# Changing a minibinder against yeast HRB1

The target is the RRM domain of HRB1, a serine/arginine (SR)-type shuttling mRNA binding protein from Saccharomyces cerevisiae.

Target sequence: HEVIVKNLPASVNWQALKDIFKECGNVAHADVELDGDGVSTGSGTVSFYDIKDLHRAIEKYNGYSIEGNVLDVKSKES

Starting binder: MLSYEEKREAARLFVREVARARGGERRAYAVLAREAEAFLAGAEYPNYTPEDYLDNLLYILVNQYKRLRRRAGVEVRDPRLARLMDRFAREHGL

Computed backbone of the complex, before any changes:
Amino acid sequence: HEVIVKNLPASVNWQALKDIFKECGNVAHADVELDGDGVSTGSGTVSFYDIKDLHRAIEKYNGYSIEGNVLDVKSKES
Amino acid sequence: MLSYEEKREAARLFVREVARARGGERRAYAVLAREAEAFLAGAEYPNYTPEDYLDNLLYILVNQYKRLRRRAGVEVRDPRLARLMDRFAREHGL
């Protein structure tokens, strides 16, 4: 059960991403994609053990603003 | 299920894999390799047990190798690292 998160500020690493989404439930893993220079692309994934927590995360954080960046949070699967 | 020691071995093999890499591959993984090296050297992270940190690190490794395979055809060269990562991926539905 994974969400794709886009438009993350560069200051948000995988640890910060995991901490943010822990408000929605039990987060299993978090990843922030890094480019060829080791810099955040602004895209990441967060996985949950429970699908209900995935839905809560989308409801809470899709459209949420961090440091002026409006997050895009969607389910990875269709 | 991978044991804690098997996950540490994967991290160790990953650091070695990056140390042997050249150019863009080395740069792409440099941050993760430094994080793995620090963990193996005994770095502590107040919000994470060593088990939780290492588990998340392997999740990141699996995802990053999938991206590089798709973009550039880069494969894991060490067969033991490849097997450990594949087992981790299967165990977690990745």

All structures and binding outcomes here are computed predictions, not experimental measurements.

## 1. N56S

Binder Asn56 touches target Trp14 and His29 and hydrogen-bonds to Lys18 and the Ala30 backbone. What does N56S do?

Computed binding goes down, and no reliable pose emerges. Serine is probably too short to bridge the same partners. The start remains the working design.

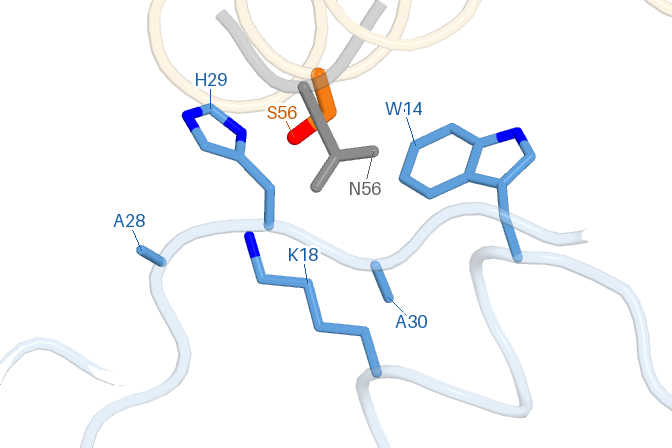
N56S, with the old side chain gray, the new one orange, and target Trp14, Lys18, His29 and Ala30 blue. Here and below, any dashes link polar atoms that lie close in one sampled model; the text counts only contacts that most of the models share.

## 2. G24V

Binder Gly24 has no consistent target contact. Does G24V matter?

The design is predicted to bind more tightly. Val24 meets target Gly36, probably helping to cover that loop, while binder Gln64 gains hydrogen bonds to target Asp31 and the Val32 backbone. G24V is kept.

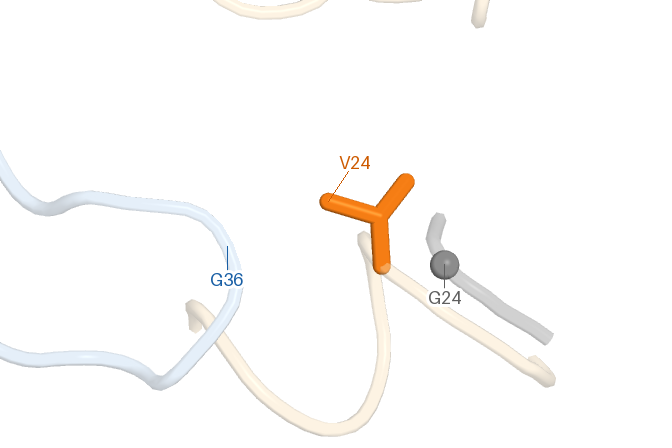
G24V beside target Gly36.

## 3. I60E

Binder Ile60 rests against target Trp14 and Asp31. How does I60E fare?

The predicted effect is strongly negative, and the binder cannot be placed with confidence. A carboxylate here probably repels target Asp31 and is costly to bury.

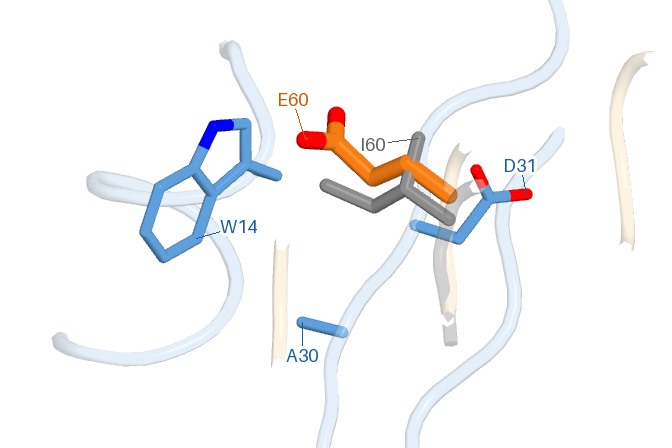
I60E with target Trp14, Ala30 and Asp31.

## 4. D52E and I60Q

Binder Asp52 only grazes target Lys18, while binder Ile60 contacts target Trp14 and Asp31. What follows from D52E with I60Q?

Computed binding goes up. The longer Glu52 forms salt bridges with target Lys18 and Lys22. Gln60 retains isoleucine's contacts and adds hydrogen bonds to target Asp31 and the Val32 backbone, suggesting that a neutral amide suits this strand. Both changes are kept, though their contributions cannot be separated.

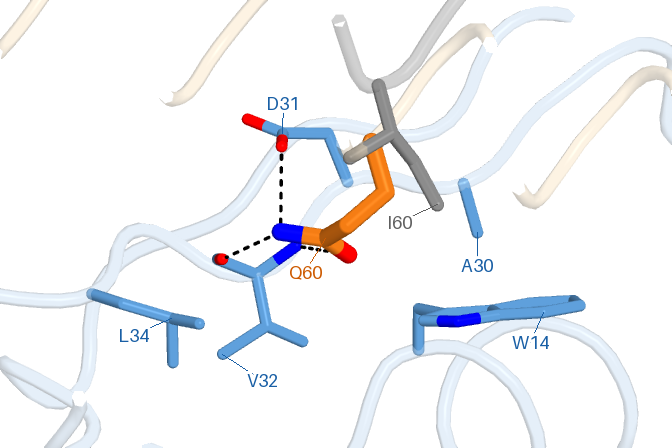
I60Q with target Trp14, Asp31 and Val32.

## 5. Q60R

Binder Gln60 now links target Trp14, Asp31 and the Val32 backbone. How does Q60R compare?

It is far inferior by the score. Arg60 makes a salt bridge with target Asp31 but loses the backbone hydrogen bond, and binder Arg27 and Ala28 lose contacts with the target loop. Arginine's bulk may outweigh its complementary charge.

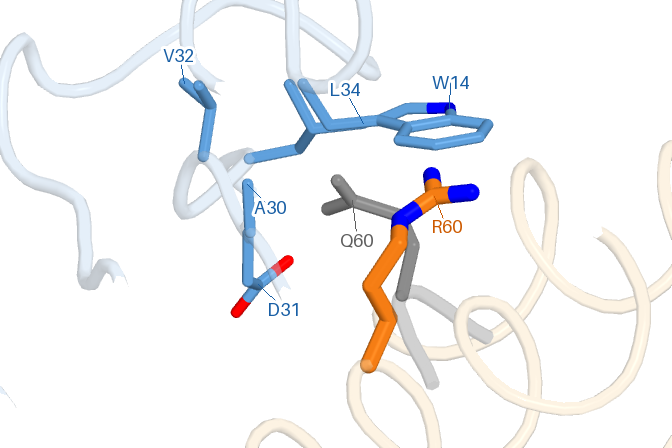
Q60R near target Trp14, Asp31 and Val32.

## 6. Y48F

Tyr48, in a binder loop, lies against target Trp14 and Lys18 and hydrogen-bonds to Asp19 and the Gln15 backbone. What happens when Y48F removes its hydroxyl?

The predicted effect is positive. Phe48 gives up those bonds but touches target Trp14, Gln15 and Lys18, and binder Asn47 reaches target Asp19. The ring's packing seems to matter more than the hydroxyl. Y48F joins the working design.

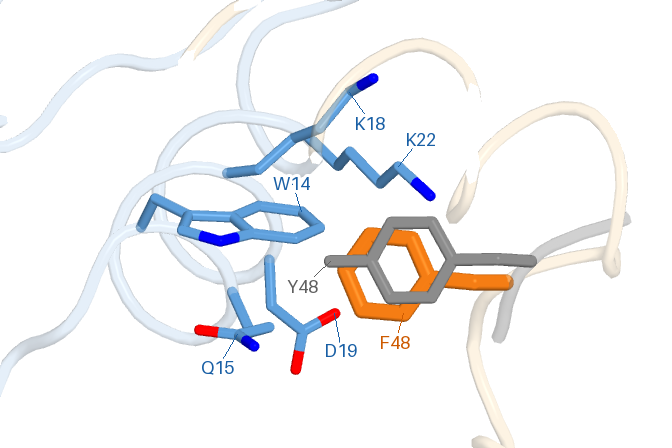
Y48F among target Trp14, Gln15, Lys18 and Asp19.

## 7. A28Y and E35N

Binder Ala28 nestles against target Gly36, their backbones hydrogen-bonded, and binder Glu35 hydrogen-bonds to target Trp14 and Gln15. What do A28Y and E35N do together?

Computed binding falls sharply. Tyr28 touches target Asp35 and Gly36 without the backbone bond, and the shorter Asn35 has no lasting contact. Either loss could be responsible.

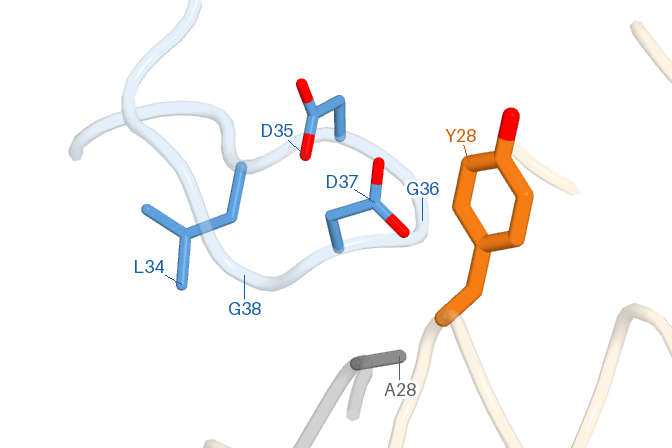
A28Y beside target Asp35, Gly36 and Asp37.

## 8. R27H and R67Y

Binder Arg27 forms a salt bridge with target Asp37, and binder Arg67 forms one with target Asp31 while touching Glu33. How do R27H and R67Y fare?

The design is predicted to bind far more weakly, and its pose is uncertain. Removing positive charges from an acidic surface is the likely cause, though neither change is tested alone.

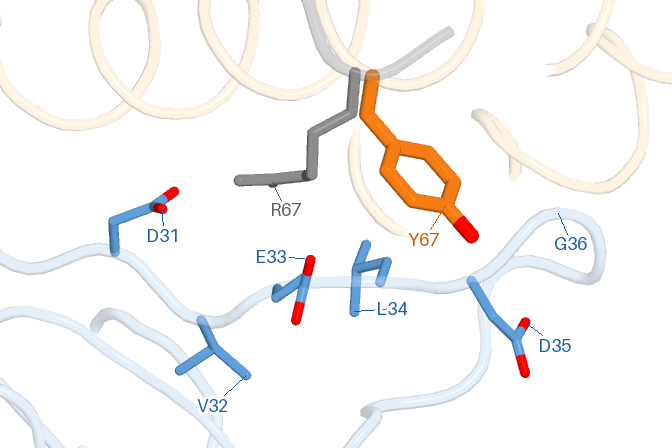
R67Y near target Asp31 and Glu33.

## 9. N56Y

Binder Asn56 sits against target Trp14 and His29, bonded to Lys18 and the Ala30 backbone. What if N56Y puts a ring there?

Computed binding drops steeply, with no dependable pose. Tyrosine probably crowds the site and cannot reproduce the amide's hydrogen bonds.

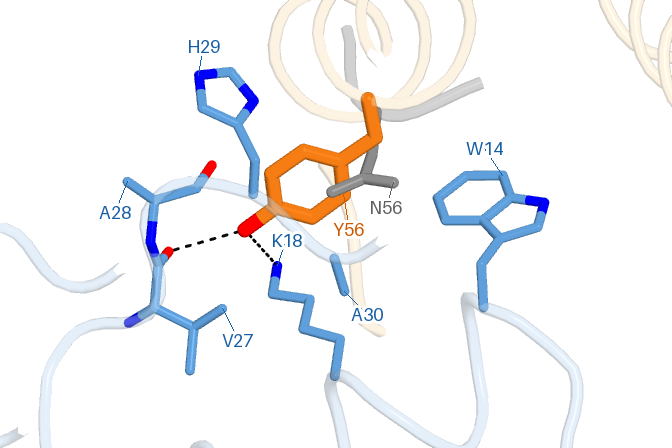
N56Y among target Trp14, Lys18, His29 and Ala30.

## 10. A28L

Binder Ala28 lies backbone to backbone with target Gly36. What does A28L do alone?

The predicted effect is strongly negative. Leu28 contacts target Asp35 instead, and the backbone hydrogen bond disappears. The larger side chain seems to hold the loop away from the binder's second helix.

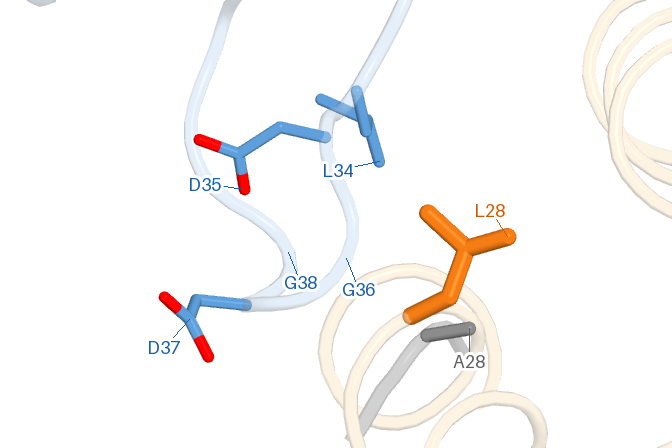
A28L beside target Asp35 and Gly36.

## 11. L61I and A72Y

Neither Leu61 nor Ala72, in the binder's third helix, steadily touches the target. What comes of L61I with A72Y?

This design is superior by the score, and both changes are kept. Ile61 still makes no steady contact, while binder Tyr72 meets target Gly36 and binder Val24 regains its lapsed contact there. Fuller cover of the loop may explain the gain, but Ile61 could contribute indirectly.

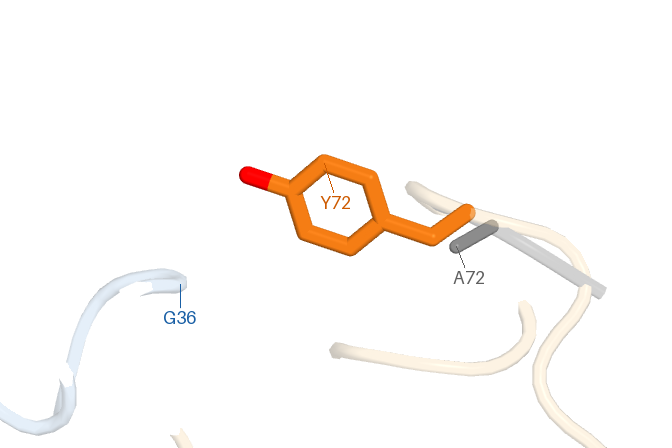
A72Y beside target Gly36.

## 12. Q64M and Y72N

Binder Gln64 now touches target Leu34 and hydrogen-bonds to the backbone there and at Asp35. Binder Tyr72 covers target Gly36. What is the effect of Q64M with Y72N?

Computed binding goes down sharply. Met64 still touches target Leu34 but loses the hydrogen bonds, and Asn72 finds no steady partner. Either change may loosen the hold on the loop.

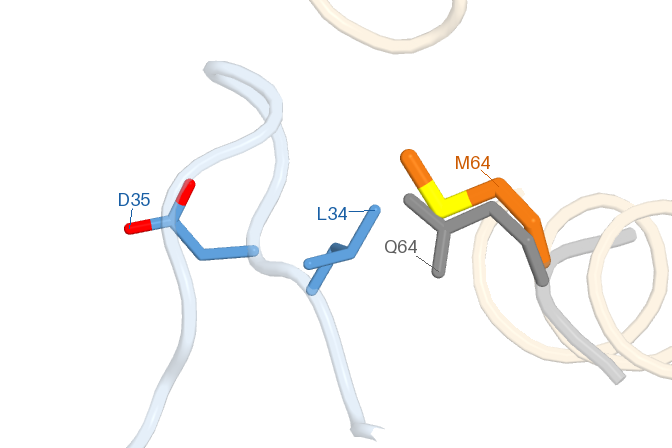
Q64M with target Leu34 and Asp35.

## 13. A28K

Binder Ala28 meets target Gly36 in an acidic loop. How does adding a positive charge with A28K turn out?

The design is predicted to bind much more weakly. Lys28 touches target Gly36 but loses the backbone bond and forms no salt bridge. Close approach apparently counts for more than charge here.

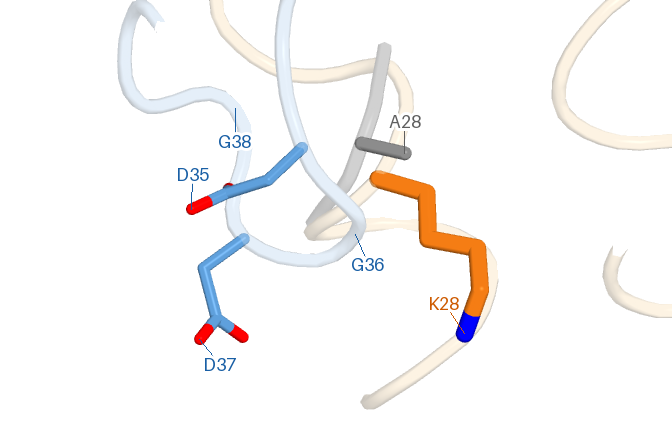
A28K near target Asp35, Gly36 and Asp37.

## 14. Q64F

Binder Gln64 leans on target Leu34 and bonds to the loop's backbone. What does Q64F do by itself?

It is far inferior by the score. Like methionine, Phe64 keeps the contact with target Leu34 but lacks the hydrogen bonds, suggesting that nonpolar packing cannot replace the amide.

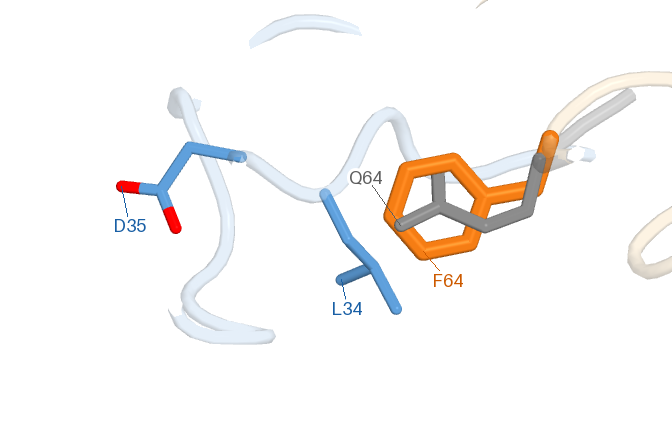
Q64F with target Leu34 and Asp35.

## 15. E35S and F48H

Binder Glu35 hydrogen-bonds to target Trp14 and Gln15, and binder Phe48 covers both, along with target Lys18 and Asp19. What follows from E35S with F48H?

The predicted effect is large and negative. Ser35 loses contact, and His48 only skims the target helix. Serine's shortness, histidine's smaller and more polar ring, or both may be responsible.

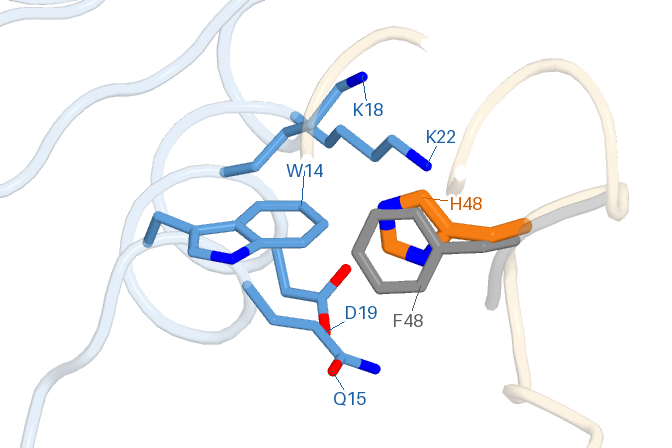
F48H among target Trp14, Gln15, Lys18 and Asp19.

## 16. V24R

Binder Val24 rests on target Gly36. How does V24R compare?

Computed binding is essentially unchanged. Arg24 adds a hydrogen bond to the target's Gly36 backbone and a salt bridge with Asp37, but binder Gln64 loses its bond to target Leu34. Gains and losses may cancel. The working design keeps valine.

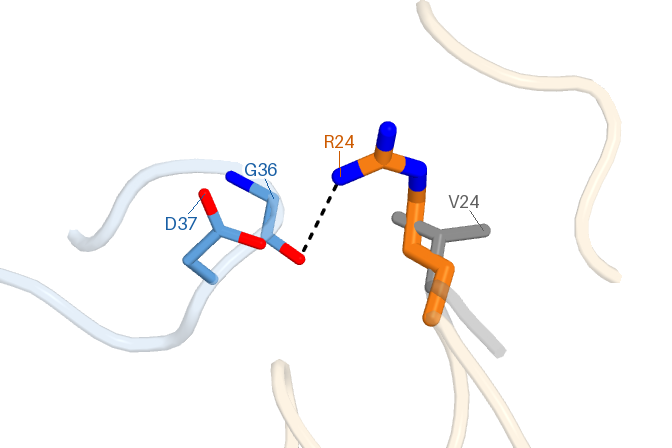
V24R beside target Gly36 and Asp37.

## 17. N56E

Binder Asn56 touches target Trp14, Lys18 and His29, hydrogen-bonding to that lysine and the Ala30 backbone. What happens with N56E?

The design is predicted to bind far more weakly. Yet Glu56 gains a salt bridge with target Lys18 and a hydrogen bond to His29, so its own contacts do not explain the drop. Binder Phe48, Glu52 and Asp55 lose contacts, hinting that the longer, charged side chain disturbs its neighbours.

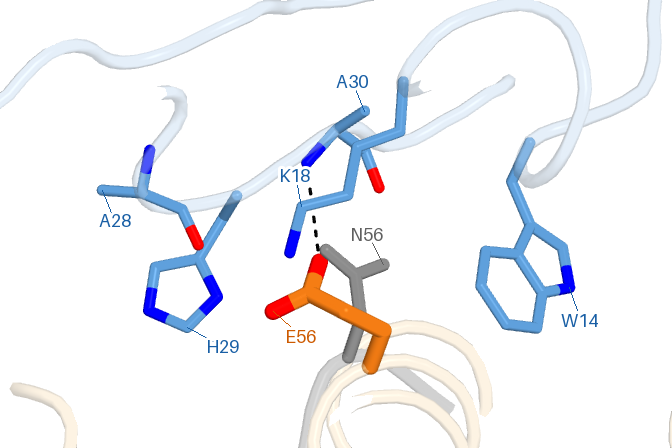
N56E among target Trp14, Lys18, His29 and Ala30.

## 18. A28T and R67A

Binder Ala28 adjoins target Gly36, while binder Arg67 pairs with target Asp31 and touches Glu33. What do A28T and R67A do?

Computed binding falls a long way. Thr28 hydrogen-bonds to the target backbone at Asp35 and Gly36, but the backbone-to-backbone bond is gone, and Ala67 holds no contact. The altered loop fit, the missing salt bridge or both could account for it.

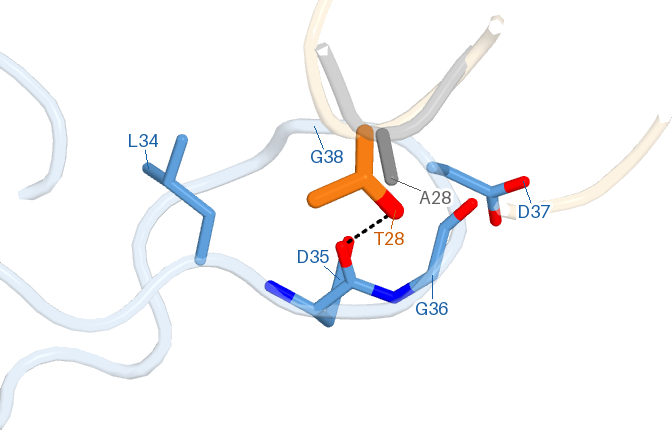
A28T beside target Asp35 and Gly36.

## 19. A28I

Binder Ala28 offers target Gly36 a methyl group and a backbone hydrogen bond. How does A28I fare?

It is much inferior by the score. Ile28 still touches target Gly36, but the backbone bond is lost, as are loop contacts from binder Val24 and Arg27. Bulk is again the likely cause.

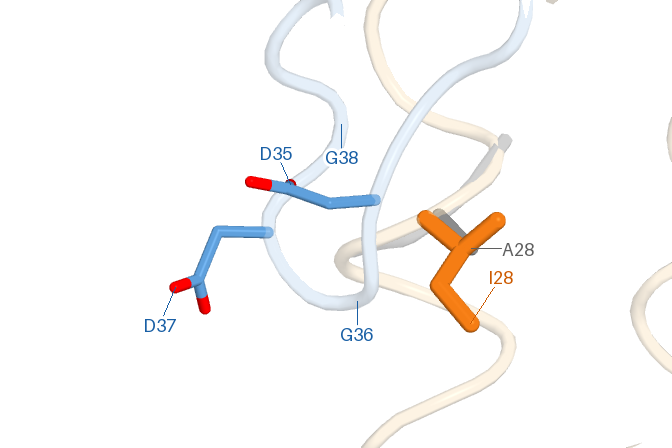
A28I near target Gly36 and Asp37.

## What this target wants from a binder

The best is design 11, carrying G24V, Y48F, D52E, I60Q, L61I and A72Y. It is predicted to bind far more tightly than the start, with a confidently modelled interface.

Final binder: MLSYEEKREAARLFVREVARARGVERRAYAVLAREAEAFLAGAEYPNFTPEEYLDNLLYQIVNQYKRLRRRYGVEVRDPRLARLMDRFAREHGL

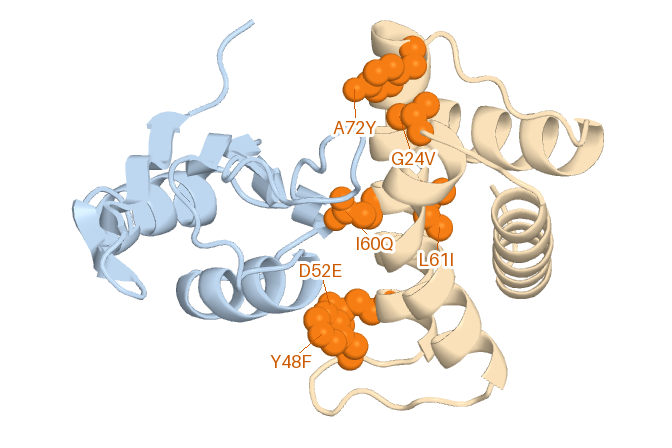
The final complex, with the target pale blue, the binder pale orange and side chains that differ from the start as orange spheres.

Along the target helix bearing Trp14, the predictions favor a nonpolar aromatic ring at binder position 48. They also favor glutamates at binder positions 35 and 52, the first reaching target Trp14 and Gln15, the second Lys18 and Lys22, although that evidence comes from paired changes.

Along the target backbone from Ala30 to Asp35, they favor neutral amides of suitable length: binder Asn56, Gln60 and Gln64. Charged residues at 56 or 60 fare poorly even when they form salt bridges, as do serine or tyrosine at 56 and nonpolar residues at 64.

Around target Gly36, they favor a small alanine at binder position 28, which lets the backbones meet, with binder Val24 and Tyr72 covering the loop. Larger side chains at 28 are best avoided. Binder Arg27 and Arg67, tested only in paired changes, appear worth keeping opposite target Asp37 and Asp31.